The target is an HPr family phosphocarrier protein from Eubacteriales.

Target sequence: METATILLDNGDKVNRFVTAMSKYRCPIHLTTKRYKVDAKSLIGIFGMDLTKPLTVEIGTPNHQVEREQIDAVLQDLEEFAVSAAL

Starting binder, a nanobody numbered sequentially along its chain: QVQLVESGGGPVEAGGSLRLSCAASGRPTYIYAMAWFRQAPGKEREFLSVLKWSNGETSIADSVKGRFTMSRDPAKITVYLQMNGLKPEDTAVYYCAAITKVTPFNPGRPEDYDDWGQGTQVTVSS

Predicted structure:
Amino acid sequence: METATILLDNGDKVNRFVTAMSKYRCPIHLTTKRYKVDAKSLIGIFGMDLTKPLTVEIGTPNHQVEREQIDAVLQDLEEFAVSAAL
Amino acid sequence: QVQLVESGGGPVEAGGSLRLSCAASGRPTYIYAMAWFRQAPGKEREFLSVLKWSNGETSIADSVKGRFTMSRDPAKITVYLQMNGLKPEDTAVYYCAAITKVTPFNPGRPEDYDDWGQGTQVTVSS
């Protein structure tokens, strides 16, 4: 299981995120301390606190994802990275 | 993990120039950012420069601004550090580092980098 940190602080980002994650057959989840939701579920995501960074989980302990797929997901997640002004 | 190999170090006279290279290879192939640090004898590792891989944006530490420039060759998965006007106090081991996750990070914090090269020695004589 691989993780990333993102921010989905407006509805356009949420829509683009769900569209991007829906391309993958592997399990992908968004988690906080309190919630774990399917990254492909628009309704589920809008129930989370979107003002704070969220953790993306790629795969599960019982479902290993191939490295090439993990890398592709990470590339898609970069547009949602927490602001990284250098 | 990516494998990082620095090259281009060596002896140089004060006022001279060197160009360091750091080639990245191996798995995973995803790179979020790459950076240059240095460590002089008896000192802590010092941040010099960082480059965000997706767009080539760079940031340079104030202590070397105007003398050092970071750049990349995306086809070779390689970053460079051009060092001009070298001084004896630039003598150090120069390290390349990489972040291979989408994560918030502090560019100046060595602990935030996932992979490191073994370093290349730069020695500036007066």

All structures and binding outcomes here are computed predictions, not measurements.

Q: Would you keep or drop a binder variant with Glu57→Ile and Phe105→Ile?

A: Drop it; predicted binding suffers badly. In the starting design, Glu57 in CDR2 rests against the target's last residue, Leu86, which Phe105 in CDR3 only grazes. Isoleucine might seem a natural partner for leucine, but the variant has no reliable pose, so the contacts cannot show why it falls short. The starting design remains the baseline.

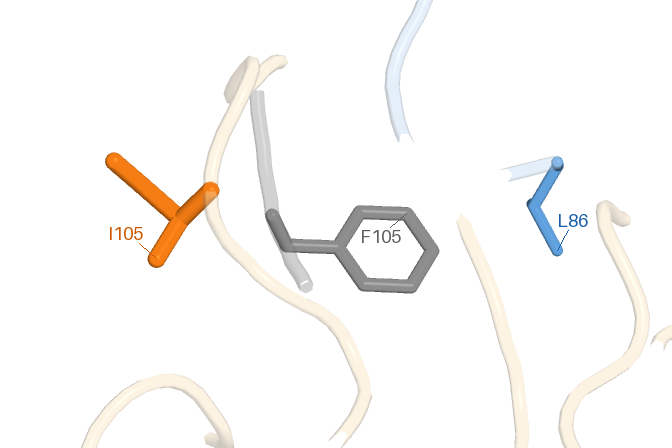
Phe105→Ile near target Leu86, with the old side chain in gray, the new one in orange and the target in blue. Dashes in these pictures mark polar contacts in a single prediction; a bond that most other predictions lack is treated as absent in the text.

Q: After Pro28→Arg and Tyr30→Phe, both in CDR1, is the binder predicted to attach better?

A: Yes, it attaches better in the model. Pro28 simply lies against target Arg67. Arg28 keeps that contact and adds a salt bridge to Asp71, despite the like charge of Arg67 nearby. Phe30 gives up tyrosine's hydrogen bond to target Glu78, but still covers Leu74 and Gln75 and now also Asp71. Binder Tyr32 gains contact with target Ala81.

The salt bridge and the ring's broader fit on the helix could each help. Both changes enter the baseline.

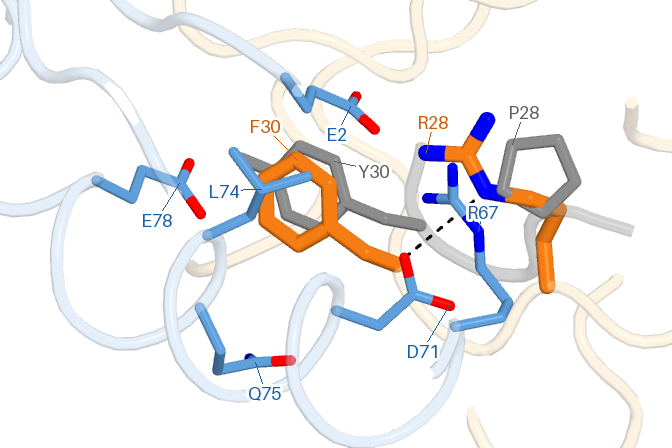
Tyr30→Phe and Pro28→Arg with target Arg67, Asp71, Leu74, Gln75 and Glu78.

Q: Is the binder expected to bind better with Arg27→Trp and Pro104→Leu?

A: No, far worse. Arg27 in CDR1 hardly reaches target Asp71, while Pro104 in CDR3 nestles against target Thr5 and Val82. No dependable pose emerges for the variant. Proline restricts the backbone, so replacing it may loosen CDR3, though the bulky tryptophan could also be responsible. The baseline stays.

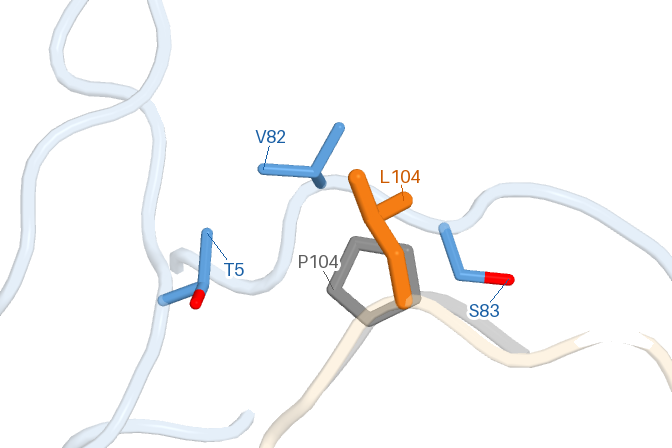
Pro104→Leu beside target Thr5, Val82 and Ser83.

Q: Do Leu51→Glu and Pro104→Gly leave predicted binding unchanged?

A: No, it drops sharply, and the binder cannot be placed with confidence. Glycine removes the ring that meets target Thr5 and Val82 and makes the backbone more flexible. Leu51 in CDR2 only brushes target Leu86, but a charge in its place might disturb the nanobody's own packing. Both replacements of Pro104 fare poorly, which suggests the proline matters, although neither is tested alone. Neither change is kept.

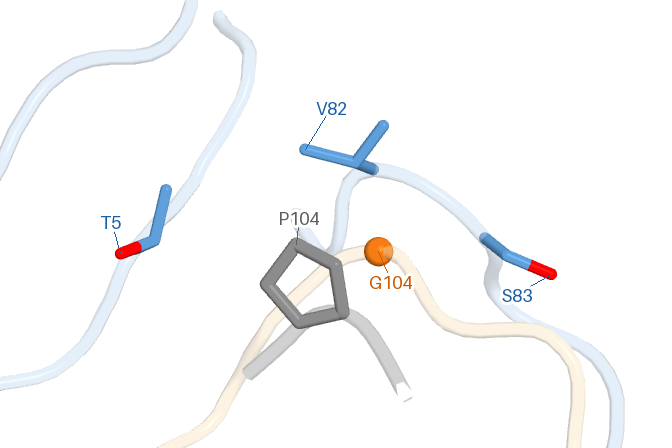
Pro104→Gly beside target Thr5, Val82 and Ser83.

Q: Can you say whether Glu57→Lys with Ser59→Arg raises predicted binding?

A: It doesn't; predicted binding is about flat. Both original CDR2 residues lie against target Leu86, and their long, positive replacements scarcely touch it. Binder Tyr32 also loses target Ala81, and binder Lys52 loses a hydrogen bond to the backbone of target Ala84. These contacts appear dispensable here, and the baseline is unchanged.

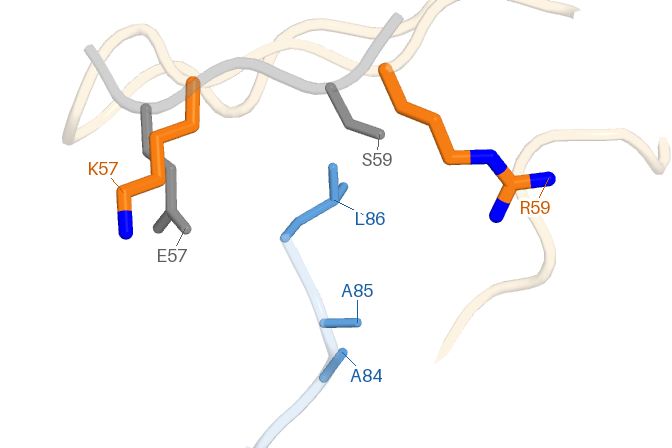
Glu57→Lys and Ser59→Arg near target Ala84, Ala85 and Leu86.

Q: Is the variant with Arg28→Pro and Glu57→Ala predicted to be better, worse or the same as the baseline?

A: Worse. Restoring proline keeps the contact with target Arg67 but removes the salt bridge to Asp71. Ala57 barely reaches target Leu86, binder Val50 loses that leucine too, and Lys52 no longer bonds to the Ala84 backbone. The result fits a useful salt bridge at position 28, but the thinner packing around Leu86 may contribute. Arg28 and Glu57 stay.

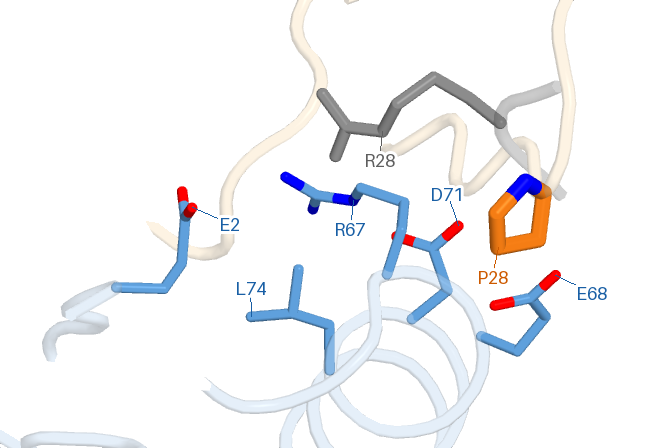
Arg28→Pro with target Glu2, Arg67, Glu68, Asp71 and Leu74.

Q: Would you keep or drop Arg28→His together with Ser59→Ile?

A: Drop it; computed binding is much weaker, with no trustworthy pose. Histidine is shorter than arginine and mostly neutral, so it is unlikely to reproduce the salt bridge to target Asp71. Isoleucine puts a branched side chain where a small serine meets target Leu86. Either could be the cause, and the baseline holds.

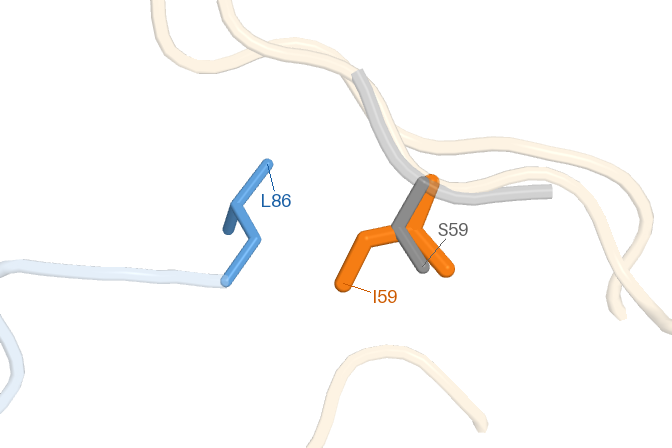
Ser59→Ile near target Leu86, with the variant laid onto the earlier design's pose.

Q: After Glu57→Val and Thr100→Trp, is the binder predicted to attach better?

A: No, it is modelled to attach less well. Val57 makes only glancing contact with target Leu86, where glutamate packs against it. In CDR3, Trp100 touches target Leu74 as faintly as threonine does, so the extra bulk gains no real packing. The weaker contact at 57 is an incomplete explanation, since the Lys57 variant has it too without a penalty. Both changes are discarded.

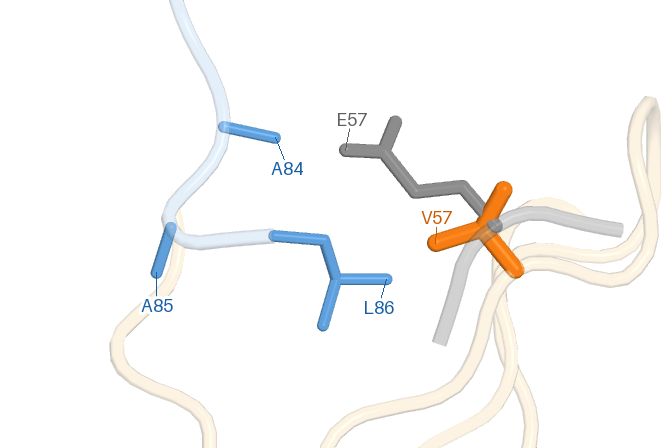
Glu57→Val near target Ala84, Ala85 and Leu86.

Q: Is the binder expected to bind better with Thr29→Leu and Val50→Ala?

A: No, much worse, and the model finds no convincing pose. Thr29 in CDR1 hydrogen-bonds to target Asp71 through both backbone and side chain, and leucine has no hydroxyl to offer the carboxylate. Alanine also trims the nonpolar surface that Val50 in CDR2 presents to target Leu86. Both losses are plausible causes, so the baseline keeps Thr29 and Val50.

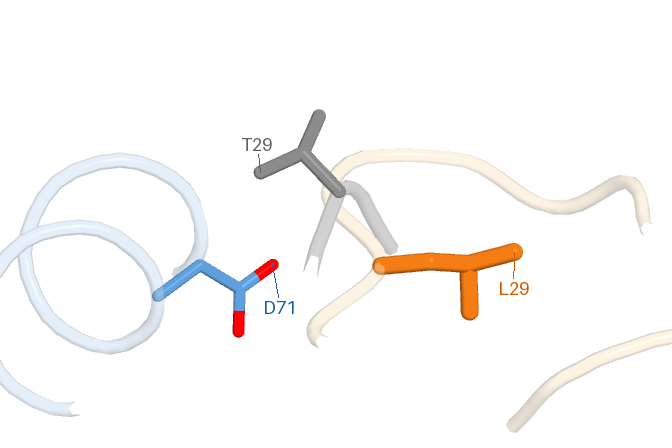
Thr29→Leu near target Asp71, with the variant laid onto the earlier design's pose.

Q: Do Tyr32→His and Ser59→Asn leave predicted binding unchanged?

A: Yes, roughly unchanged. Tyr32 in CDR1 lies on target Glu78 and Ala81 and hydrogen-bonds to the Ser83 backbone. His32 keeps only Glu78, but forms a hydrogen bond with it. Asn59 still packs against target Leu86 and adds a bond to its backbone.

Elsewhere, binder Ser54 and Val102 lose their contacts with Glu78, and Lys52 loses its bond to Ala84. Gains and losses seem to cancel, and the baseline stays.

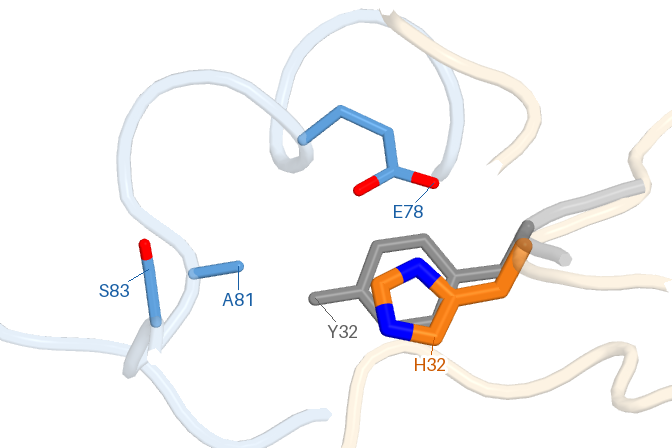
Tyr32→His with target Glu78, Ala81 and Ser83.

Q: Can you say whether Phe30→Leu with Ser54→Tyr raises predicted binding?

A: It doesn't; it lowers it greatly, leaving no reliable pose. Leucine is hydrophobic but lacks the flat ring that spreads over target Asp71, Leu74 and Gln75. In CDR2, tyrosine keeps a hydroxyl but holds it much farther out than Ser54 does, probably spoiling the hydrogen bond to target Glu78. The two effects cannot be separated, and neither change is kept.

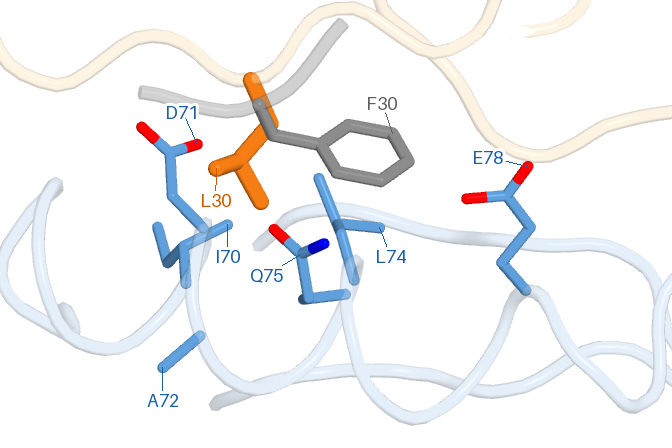
Phe30→Leu near target Asp71, Leu74, Gln75 and Glu78, with the variant laid onto the earlier design's pose.

Q: Is the variant with Tyr32→Val and Val50→Leu predicted to be better, worse or the same as the baseline?

A: Far worse, and its placement is uncertain. Val32 has neither the ring that lies on target Glu78 and Ala81 nor a polar group, whereas the tolerated histidine has both. Leu50 may crowd the space beside target Leu86. Variants with a smaller and a larger residue at 50 both fare badly, hinting at a snug fit, though each carries another change. The baseline stands.

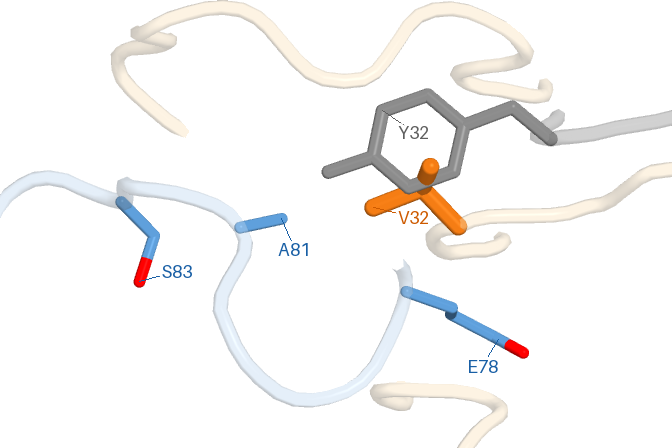
Tyr32→Val with target Glu78, Ala81 and Ser83.

Q: Would you keep or drop Ser59→Gly together with Asn106→Asp?

A: Keep it; predicted binding improves. Gly59 only skims target Leu86, and position 106 in CDR3 has no lasting target contact before or after. However, binder Pro107 now packs against Leu86, while Lys52 loses its bond to the Ala84 backbone.

Removing the serine side chain may let Leu86 settle toward CDR3, or Asp106 may influence that loop's shape. The contacts don't decide between these, and both changes join the baseline.

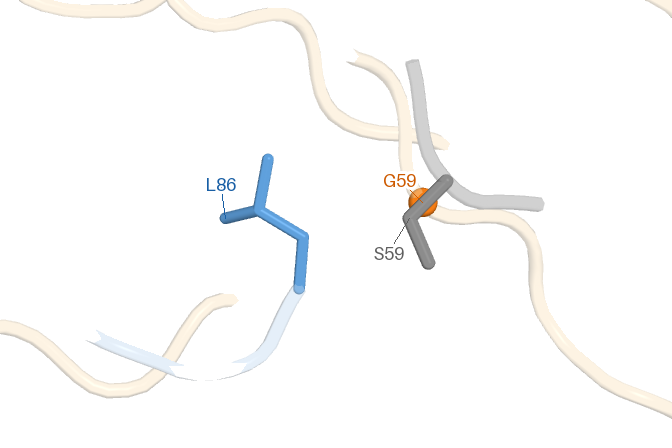
Ser59→Gly near target Leu86.

Q: After Phe30→Ile and Gly59→Arg, is the binder predicted to attach better?

A: No, it attaches far less well in the model, and the pose shifts. Ile30 leaves target Asp71, Leu74 and Gln75 for Ala4, Leu77 and Ala81. Binder Arg28 loses Arg67 and its salt bridge to Asp71. Binder Arg27 instead makes a backbone hydrogen bond to Arg67, packs on Leu74 and pairs with Glu78, evidently without compensating.

Arg59, like glycine, hardly touches Leu86 and is tolerated in an earlier variant, so losing the ring at 30 is the likelier cause. The baseline is retained.

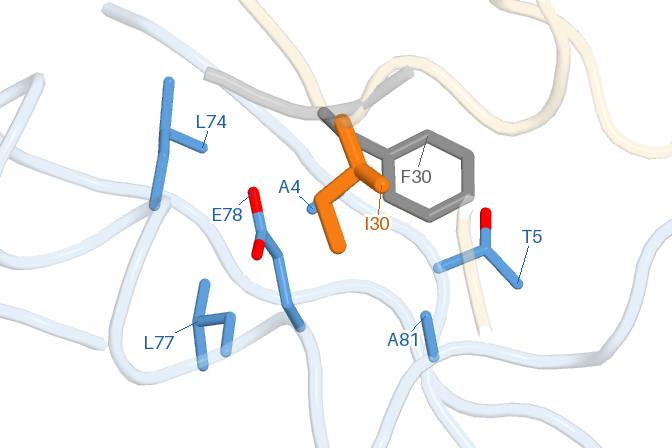
Phe30→Ile with target Ala4, Leu74, Leu77, Glu78 and Ala81, with the old binder laid onto the new pose.

Q: Is the binder expected to bind better with Thr29→Asn and Glu57→Pro?

A: No, far worse. Although polar, Asn29 loses threonine's hydrogen bonds and only brushes target Asp71. Pro57 makes no lasting target contact, and binder Val50 and Lys52 both let go of Leu86, perhaps because proline distorts CDR2. Binder Val102 also loses target Leu74. With contacts lost across the interface, neither change can be singled out, and both are dropped.

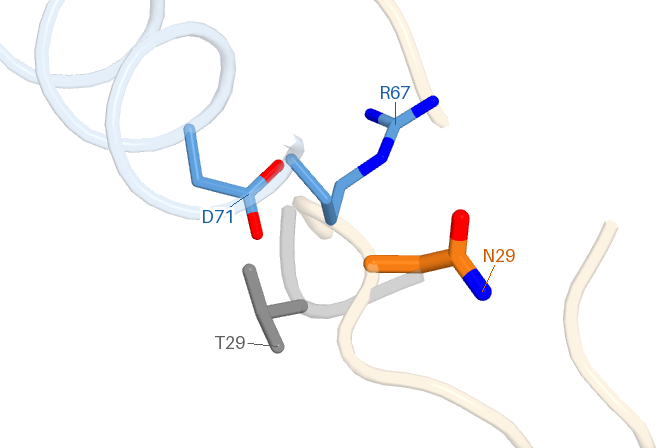
Thr29→Asn with target Arg67 and Asp71, with the old binder laid onto the new pose.

Q: Do Phe30→Arg and Ser54→Arg leave predicted binding unchanged?

A: No, it falls steeply, and no credible pose is found. Arginines might seem suited to target Asp71 and Glu78. But one replaces the ring covering Leu74, and the other replaces a small residue already hydrogen-bonded to Glu78. Shape probably matters more here than opposite charge. Neither change is carried forward.

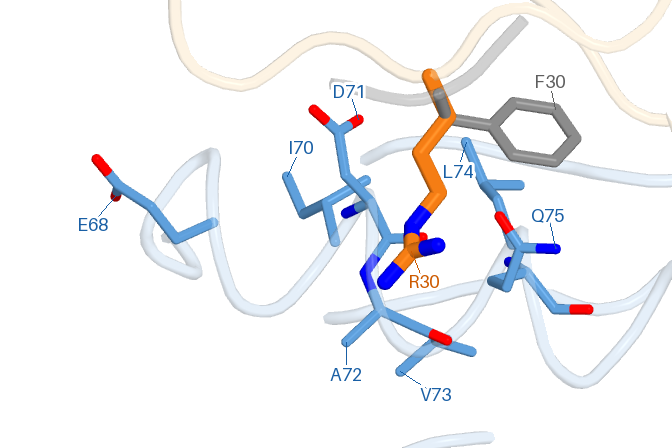
Phe30→Arg near target Asp71, Leu74 and Gln75, with the variant laid onto the earlier design's pose.

The best design overall carries Pro28→Arg, Tyr30→Phe, Ser59→Gly and Asn106→Asp. It is predicted to bind far better than the start, with moderate confidence in the modelled interface.

Final sequence: QVQLVESGGGPVEAGGSLRLSCAASGRRTFIYAMAWFRQAPGKEREFLSVLKWSNGETGIADSVKGRFTMSRDPAKITVYLQMNGLKPEDTAVYYCAAITKVTPFDPGRPEDYDDWGQGTQVTVSS

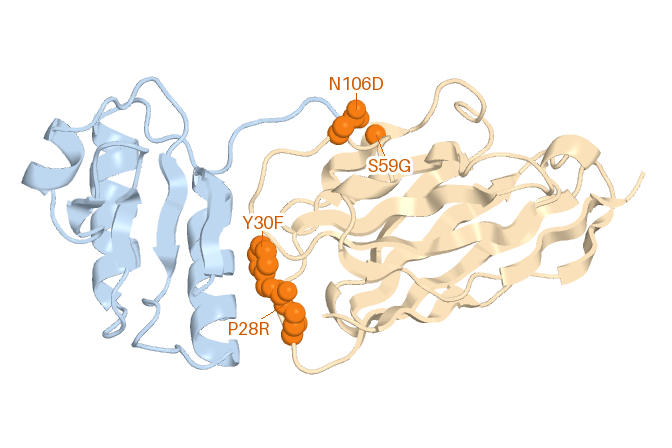
The whole final complex, with the target in pale blue, the binder in pale orange and the side chains that differ from the start as orange spheres.

So what does this target want? Since every variant pairs changes, the preferences at single positions are inferences. Along the target helix, the predictions favor a long, positive Arg28, which forms salt bridges to Asp71 and, in the final model, Glu2. They also favor Thr29 hydrogen-bonded to Asp71, an aromatic ring at 30 over Leu74 and Gln75, and tyrosine or histidine at 32 and a small, polar Ser54 beside Glu78.

In CDR3, every baseline retains Val102, which pairs backbone to backbone with target Thr5 and packs on Leu74, Glu78 and Ala81, and the rigid Pro104 against Thr5 and Val82. Around target Leu86, the predictions favor packing from binder Val50, Lys52, Glu57 and Pro107, with glycine at 59 accompanied by Asp106.

They disfavor variants that remove the rings at 30, 32 or 104, replace Arg28 or Thr29, enlarge Ser54, resize Val50, or put a nonpolar residue at 57.